Editing an antibody Fv against an ATP synthase delta/epsilon domain

The surface covered by this antibody consisted mostly of beta strands and a few adjoining loop residues, with hydrophobic and charged side chains lying close together. It belongs to an ATP synthase F1 complex delta/epsilon subunit N-terminal domain-containing protein from unclassified Candidatus Rokubacteria. All structures and binding changes described here were computed, and none was observed in an experiment.

Target sequence: MTGIFKVSIFDQGRKLYDAVASQVTLPGVEGELAVLDFHGPMISLLKAGRISVDGKYLPIRQGVALVDRNELLVLVER

Starting Fv: VH: EVKLLESGGGLVQPGGSQKLSCAASGFTFSDYAMSWVRQAPGKGLEWIGEIQSSGSVQNYTPSLKDKFIISRDNAKNTLYLQMSKVRSEDTALYYCARLFGFYPDYWGQGTTLTVSS VL: DIVMTQAAFSNPVTLGTSASISCRSSKSFDDPDAGLAMYWYLQKPGQSPQLLIYQYSKRASGVPDRFSSSGSGTDFTLRISRVEAEDVGVYYCAQGSFDDLTFGGGTKLEIK

In silico complex, binder last:
């Protein structure tokens, strides 16, 4: 059973998402990233593409993702 | 066991206000987004809106925006729906639902609001 | 706004045979800018809705493998193999973007 972790997504200071998820997929500049529970700390730049939060997509033009202590923070520009 | 119990329904006059409540148990309420969905008698399901876990993000069906306000009290594990200027078409069974991110994964049994003079 | 269209009734089926329930969306799922997801719900008589299918084609916990979902673009189908009496109810498709959700009008499954 895949665990859950907290996810926050912001667009220019406006919070778009604030809840748990089991899997997030990000369009990293170096390639697609998958984030699940207990993912190690990271910072990643995001390119144009789509974020997936448990299968629901959010198109973005660019962004930054930070993972720390079982929480994912994503800053996006749509 | 996830449990959602709606209350606060009943008879209201047109133009009045009503506040519905949903008591949640069996899960960490503050981790989950929540939603209200209604069903008019003999009709289908209508999404009213949602509120994210901290309460700072709310989204609504556009036609119901400004008429309904969704709020939550994470200390009391309670979801609320504040309704204003109710009309006869607001007569419905109102469901509380837990969202796994974006979609209802658990539903309450609903509370009935009846709007009549 | 997204409009989800379903026929109010399915063709009646004989117990043990297959049924299909169709759903059409006003907005293409294949549009990369739409960010849409698809879901299916069942409301049995006198009960609250329950989740059958999420993330387009994944079955919810406890849902038998005789339920499956398919489709693309604007057209989606829920298939039920070996229909049982307990499958009677109204089936709702739903679609939403990141900040909304819209239900179809529901399709009642009828048994001959």

Residues are numbered sequentially along each chain, not by an antibody numbering scheme. In the starting model, heavy-chain CDR-H1 and CDR-H2 lay along the target strand from K15 to V20, while CDR-H3 and the light chain met the region from target V53 to L58. Each round was built on the current lead, initially the starting Fv, and compared with it.

1. Heavy-chain S56D left predicted binding about the same. The CDR-H2 serine had only grazed target K15 and D18, whereas aspartate formed a salt bridge with K15. Heavy-chain Q52 and S54 each lost an interaction with target D18, however, which may have cancelled the benefit. The starting Fv remained the current lead.

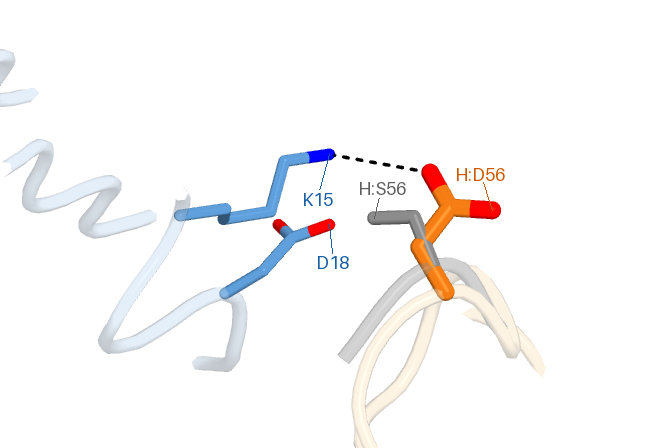
Heavy-chain S56D beside target K15 and D18, with the old side chain in gray, the new one in orange and target residues in blue. Only one of the repeated predictions is pictured each time, with dashes for its possible hydrogen bonds; the text follows the consensus of the predictions, so the two can differ.

2. Heavy-chain Q52M gave a better predicted binder and became the current lead. This CDR-H2 glutamine had rested against target D18 and hydrogen-bonded to its backbone. Methionine gave up that bond but lay against both Y17 and D18, suggesting that a flexible nonpolar side chain suited the spot beside the aromatic ring. Light-chain L36 also gained a backbone hydrogen bond with target G55.

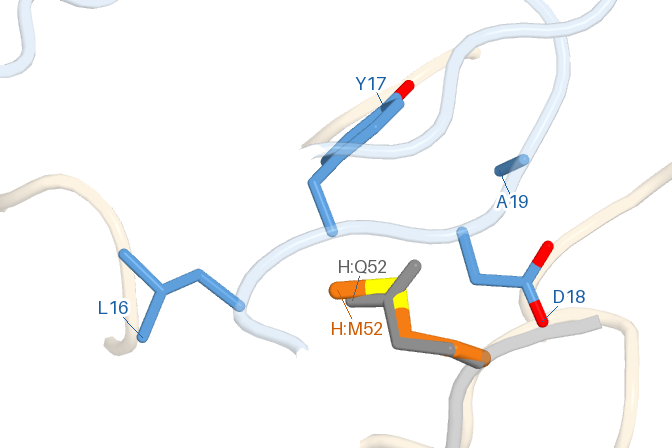
Heavy-chain Q52M with target L16, Y17, D18 and A19.

3. With heavy-chain F102G + light-chain A37S, predicted binding was far stronger, and both edits were kept. The CDR-H3 phenylalanine had contacted target Y17, V53 and K56, while glycine hardly reached K56. In CDR-L1, serine traded alanine's contact with target K56 for a hydrogen bond to the G55 backbone, and heavy-chain F100 gained contact with target D54. Removing the ring may have let the loops settle better, but neither edit was tested alone.

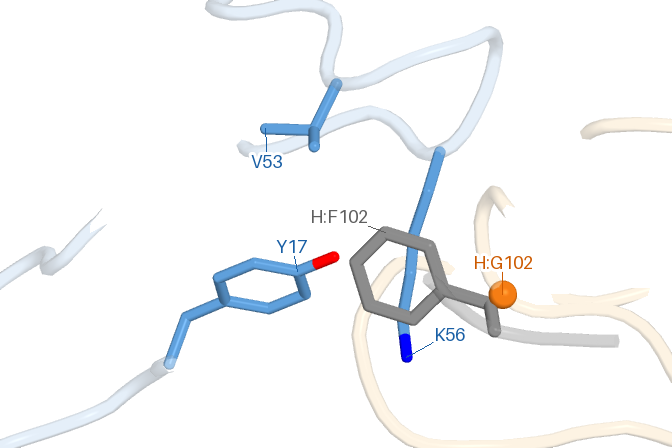
Heavy-chain F102G with target Y17, V53 and K56.

4. Heavy-chain A33L ranked lower and was dropped. Alanine in CDR-H1 had just brushed target A19, and leucine made fuller contact with Y17 and A19. Nearby, heavy-chain M52 picked up target K15 and L16, while heavy-chain V57 lost K15. The extra bulk may have disturbed the fit of CDR-H2, though the contacts offered no clear explanation.

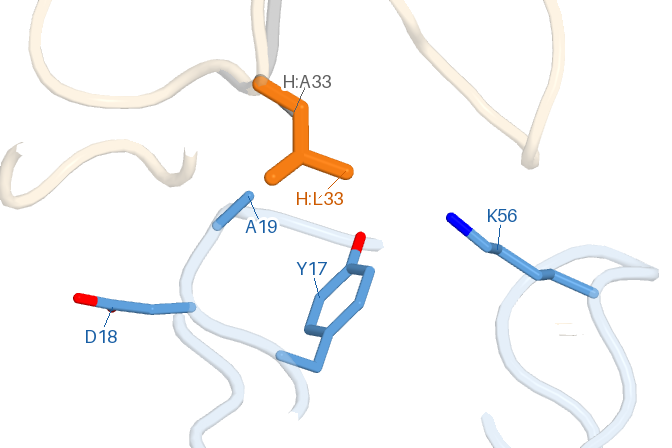
Heavy-chain A33L with target Y17, D18, A19 and K56.

5. Heavy-chain D31E + heavy-chain F100W + light-chain L36E was predicted to destabilize the complex, so the current lead stayed. Heavy-chain E31 kept the backbone hydrogen bond with target V20 but no longer packed against it. In CDR-H3, tryptophan retained phenylalanine's contacts with target I4 and S22 and lost those with A21 and D54. Light-chain position 36 remained marginal to the interface. Thinner packing was a plausible cause, but no single edit could be blamed.

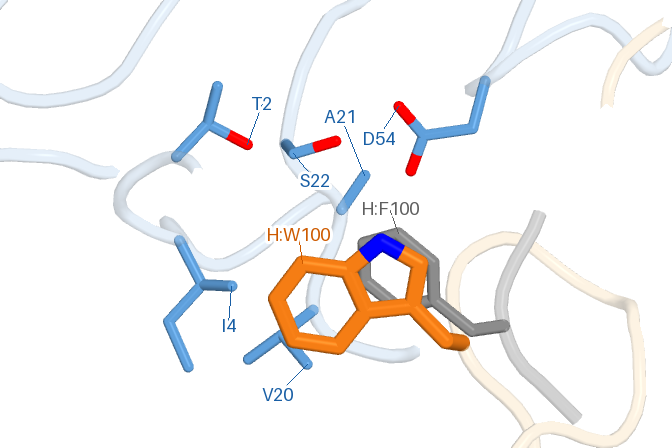
Heavy-chain F100W with target I4, V20, A21, S22 and D54.

6. Light-chain Q55A ranked level with the current lead and was not adopted. The CDR-L2 glutamine had hydrogen-bonded to the backbone of target D54 and leaned on D54 and G55, whereas alanine only skimmed G55 and Y57. Those interactions apparently added little, perhaps because a polar group gives up bonds to water in order to make them.

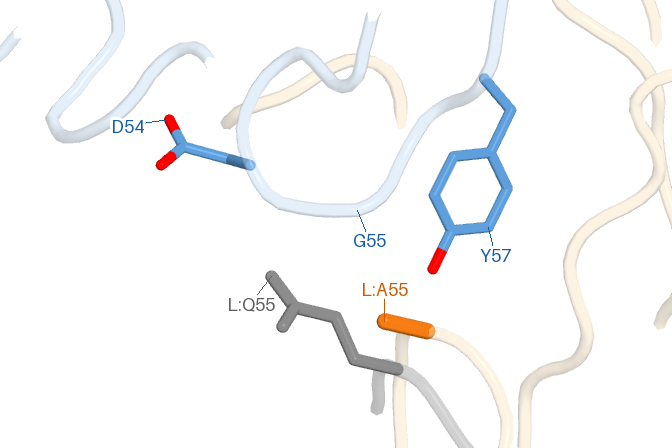
Light-chain Q55A with target D54, G55 and Y57.

7. Heavy-chain S56Y made a poorer predicted binder and was discarded. Tyrosine lay against target K15, which serine had scarcely reached, while heavy-chain V57 lost its own contact with that lysine. A new hydrogen bond from heavy-chain Q58 to the target L16 backbone and a salt bridge from light-chain D99 to target R78 did not compensate. Since aspartate had been tolerated here, the large ring may have been the problem.

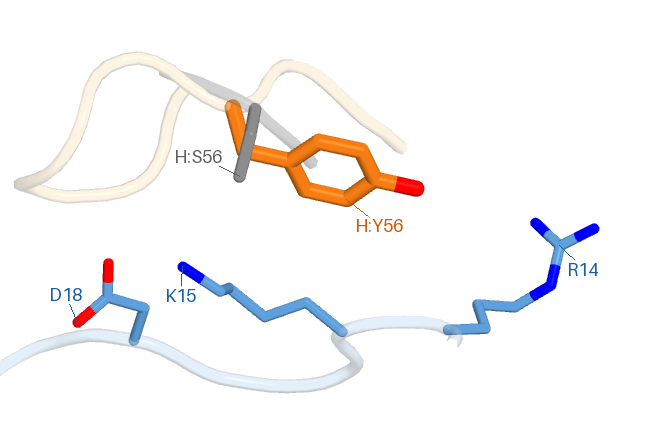
Heavy-chain S56Y with target R14, K15 and D18.

8. After heavy-chain S53A, predicted affinity was higher, and the edit was carried forward. The serine hydroxyl in CDR-H2 had hydrogen-bonded to both the side chain and backbone of target D18. Alanine lost those bonds, kept the ones made by its own backbone, and nestled against target A19. A small nonpolar group seemed to suit this close approach between backbones better than a hydroxyl, which is costly to bury.

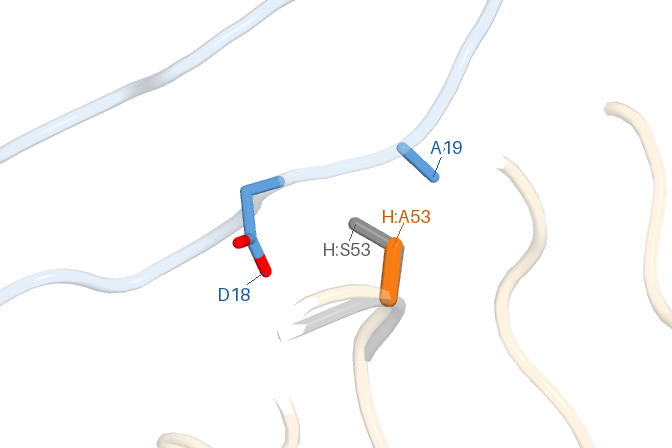
Heavy-chain S53A with target D18 and A19.

9. Light-chain F98Q ranked far lower and was rejected. This CDR-L3 phenylalanine had sat among target I9, Y17, K56, Y57 and L58. Glutamine preserved the backbone hydrogen bond to K56 and added a bond to target R78, but lost the packing. A polar amide was probably a poor substitute for a ring covering this largely hydrophobic patch.

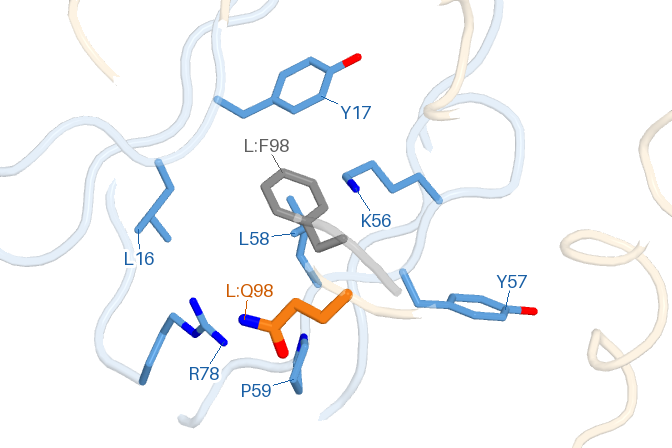
Light-chain F98Q with target Y17, K56, Y57, L58 and R78.

10. Heavy-chain A53M + heavy-chain S54E made predicted binding far weaker, and neither edit was retained. Methionine kept the backbone pairing with target D18 and touched D18 and A19, but its backbone no longer bonded to the D18 side chain. Glutamate formed a salt bridge with target K15, yet replaced serine's hydrogen bonds to D18 with a nearby negative charge. Crowding, repulsion or both could have been responsible.

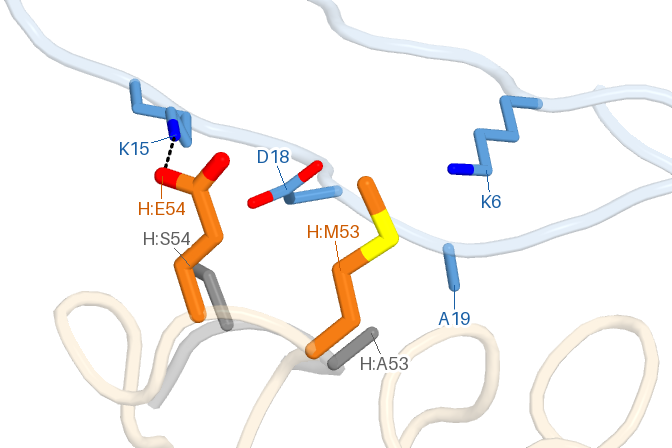
Heavy-chain A53M + S54E with target K6, K15, D18 and A19.

11. Light-chain S97N produced no appreciable change in predicted affinity, leaving the current lead in place. Both residues at this CDR-L3 position made only glancing contact with target K56, so exchanging one small polar side chain for another probably had little to act on.

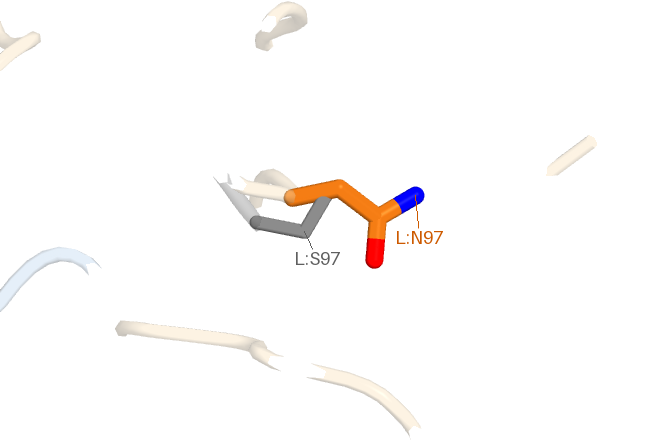
Light-chain S97N, with no target residue near enough to be drawn.

12. Heavy-chain Y32F + heavy-chain G101R + heavy-chain Y103S was predicted to stabilize the complex and became the current lead. In CDR-H1, phenylalanine kept tyrosine's contact with target V20 and added M1. In CDR-H3, arginine hydrogen-bonded to target S22 and rested against D54, where glycine had made little contact. Position 103 had no steady target partner before or after. Salt bridges appeared from heavy-chain D31 to target K6 and from light-chain D31 to target R50, while heavy-chain E50 lost its bridge to target K56 and light-chain S37 lost its bond to target G55. The gain could only be credited to the three edits together.

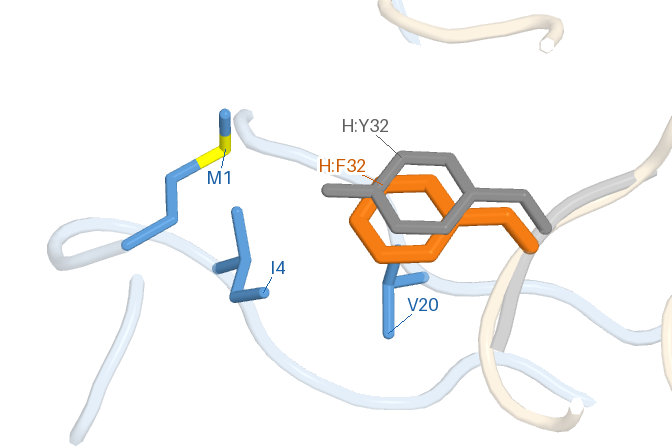
Heavy-chain Y32F with target M1, I4 and V20.

13. Heavy-chain S54D was about as good a predicted binder as the current lead, so serine stayed. Aspartate exchanged serine's hydrogen bonds to target D18 for a salt bridge with K15, while sitting against the like-charged D18. These effects may have roughly balanced. An acid was therefore tolerated here, hinting that the loss in round 10 came from methionine, the longer glutamate or their combination.

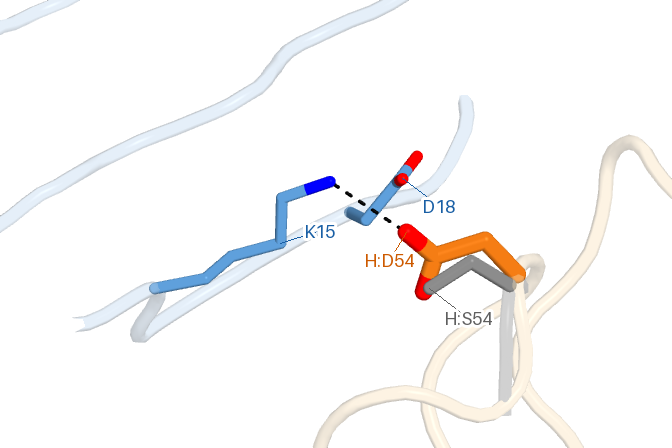
Heavy-chain S54D with target K15 and D18.

14. Predicted affinity was lower with heavy-chain F100D, which was not kept. The CDR-H3 phenylalanine had covered target M1, I4 and V20, while aspartate merely brushed S22. Neighboring heavy-chain R101 also lost its contact with target D54. A short, charged side chain was presumably unable to shield these nonpolar residues from water.

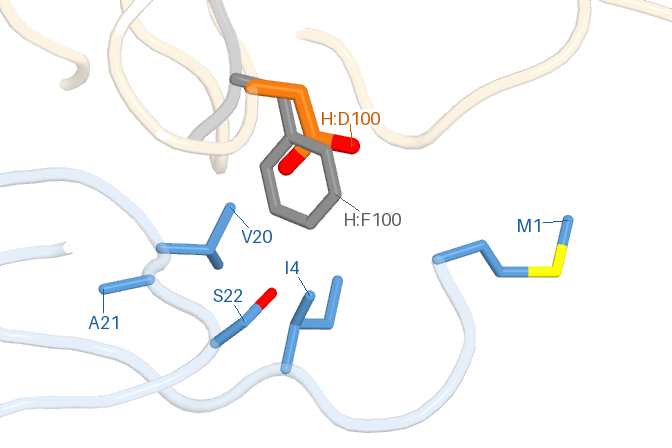
Heavy-chain F100D with target M1, I4, V20, A21 and S22.

15. Heavy-chain F32D gave a far poorer predicted binder and was set aside. Phenylalanine had pressed against target M1 and V20, but aspartate made only faint contact with V20, and heavy-chain F100 lost V20 as well. The size of the drop suggested that the CDR-H1 ring both covered this hydrophobic surface and helped position the CDR-H3 ring.

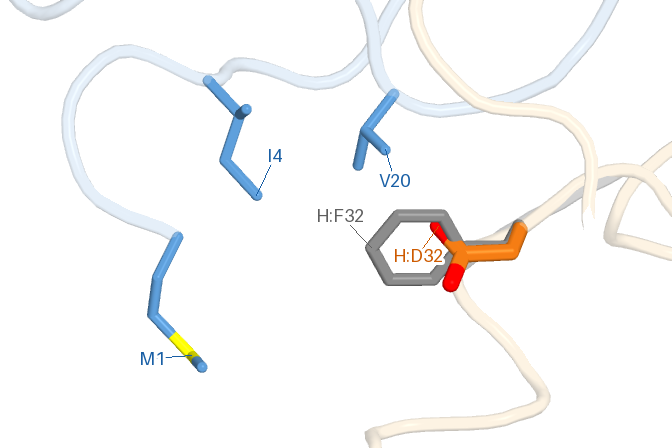
Heavy-chain F32D with target M1, I4 and V20.

The best design overall came from round 12 and ranked far higher than the starting Fv, with a confidently predicted interface. It carried heavy-chain Y32F + Q52M + S53A + G101R + F102G + Y103S, together with light-chain A37S.

Final Fv: VH: EVKLLESGGGLVQPGGSQKLSCAASGFTFSDFAMSWVRQAPGKGLEWIGEIMASGSVQNYTPSLKDKFIISRDNAKNTLYLQMSKVRSEDTALYYCARLFRGSPDYWGQGTTLTVSS VL: DIVMTQAAFSNPVTLGTSASISCRSSKSFDDPDAGLSMYWYLQKPGQSPQLLIYQYSKRASGVPDRFSSSGSGTDFTLRISRVEAEDVGVYYCAQGSFDDLTFGGGTKLEIK

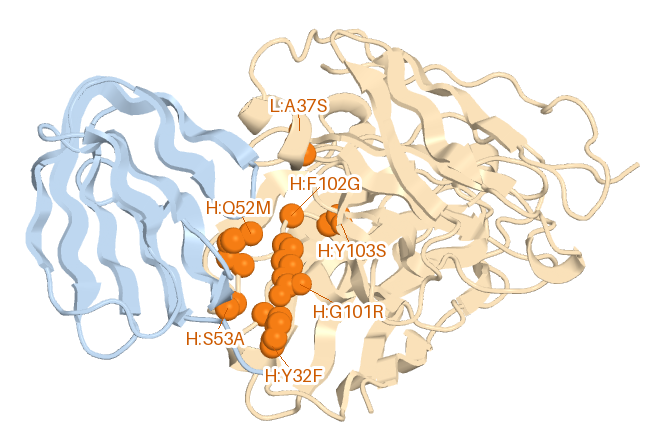
The final complex, with the target in pale blue, the Fv in pale orange and side chains that differ from the start as orange spheres.

For this target, the predictions favored aromatic cover on two hydrophobic patches: heavy-chain F32 and F100 over target M1, I4 and V20, and light-chain F98 over target I9, Y17, V53, Y57 and L58. Along target Y17 to V20, they favored backbone pairing from heavy-chain positions 31 and 53, with a flexible nonpolar side chain at heavy-chain 52 and a small one at 53. Heavy-chain R101 and G102 and light-chain S37 were favored too, although only as parts of combined edits.

They disfavored acidic or amide replacements for the three phenylalanines, and bulky residues at heavy-chain 33 and 56 or at 53 and 54 together. Adding a salt bridge to target K15 brought no predicted gain, so nonpolar coverage and an uncrowded fit along the strand appeared to matter more.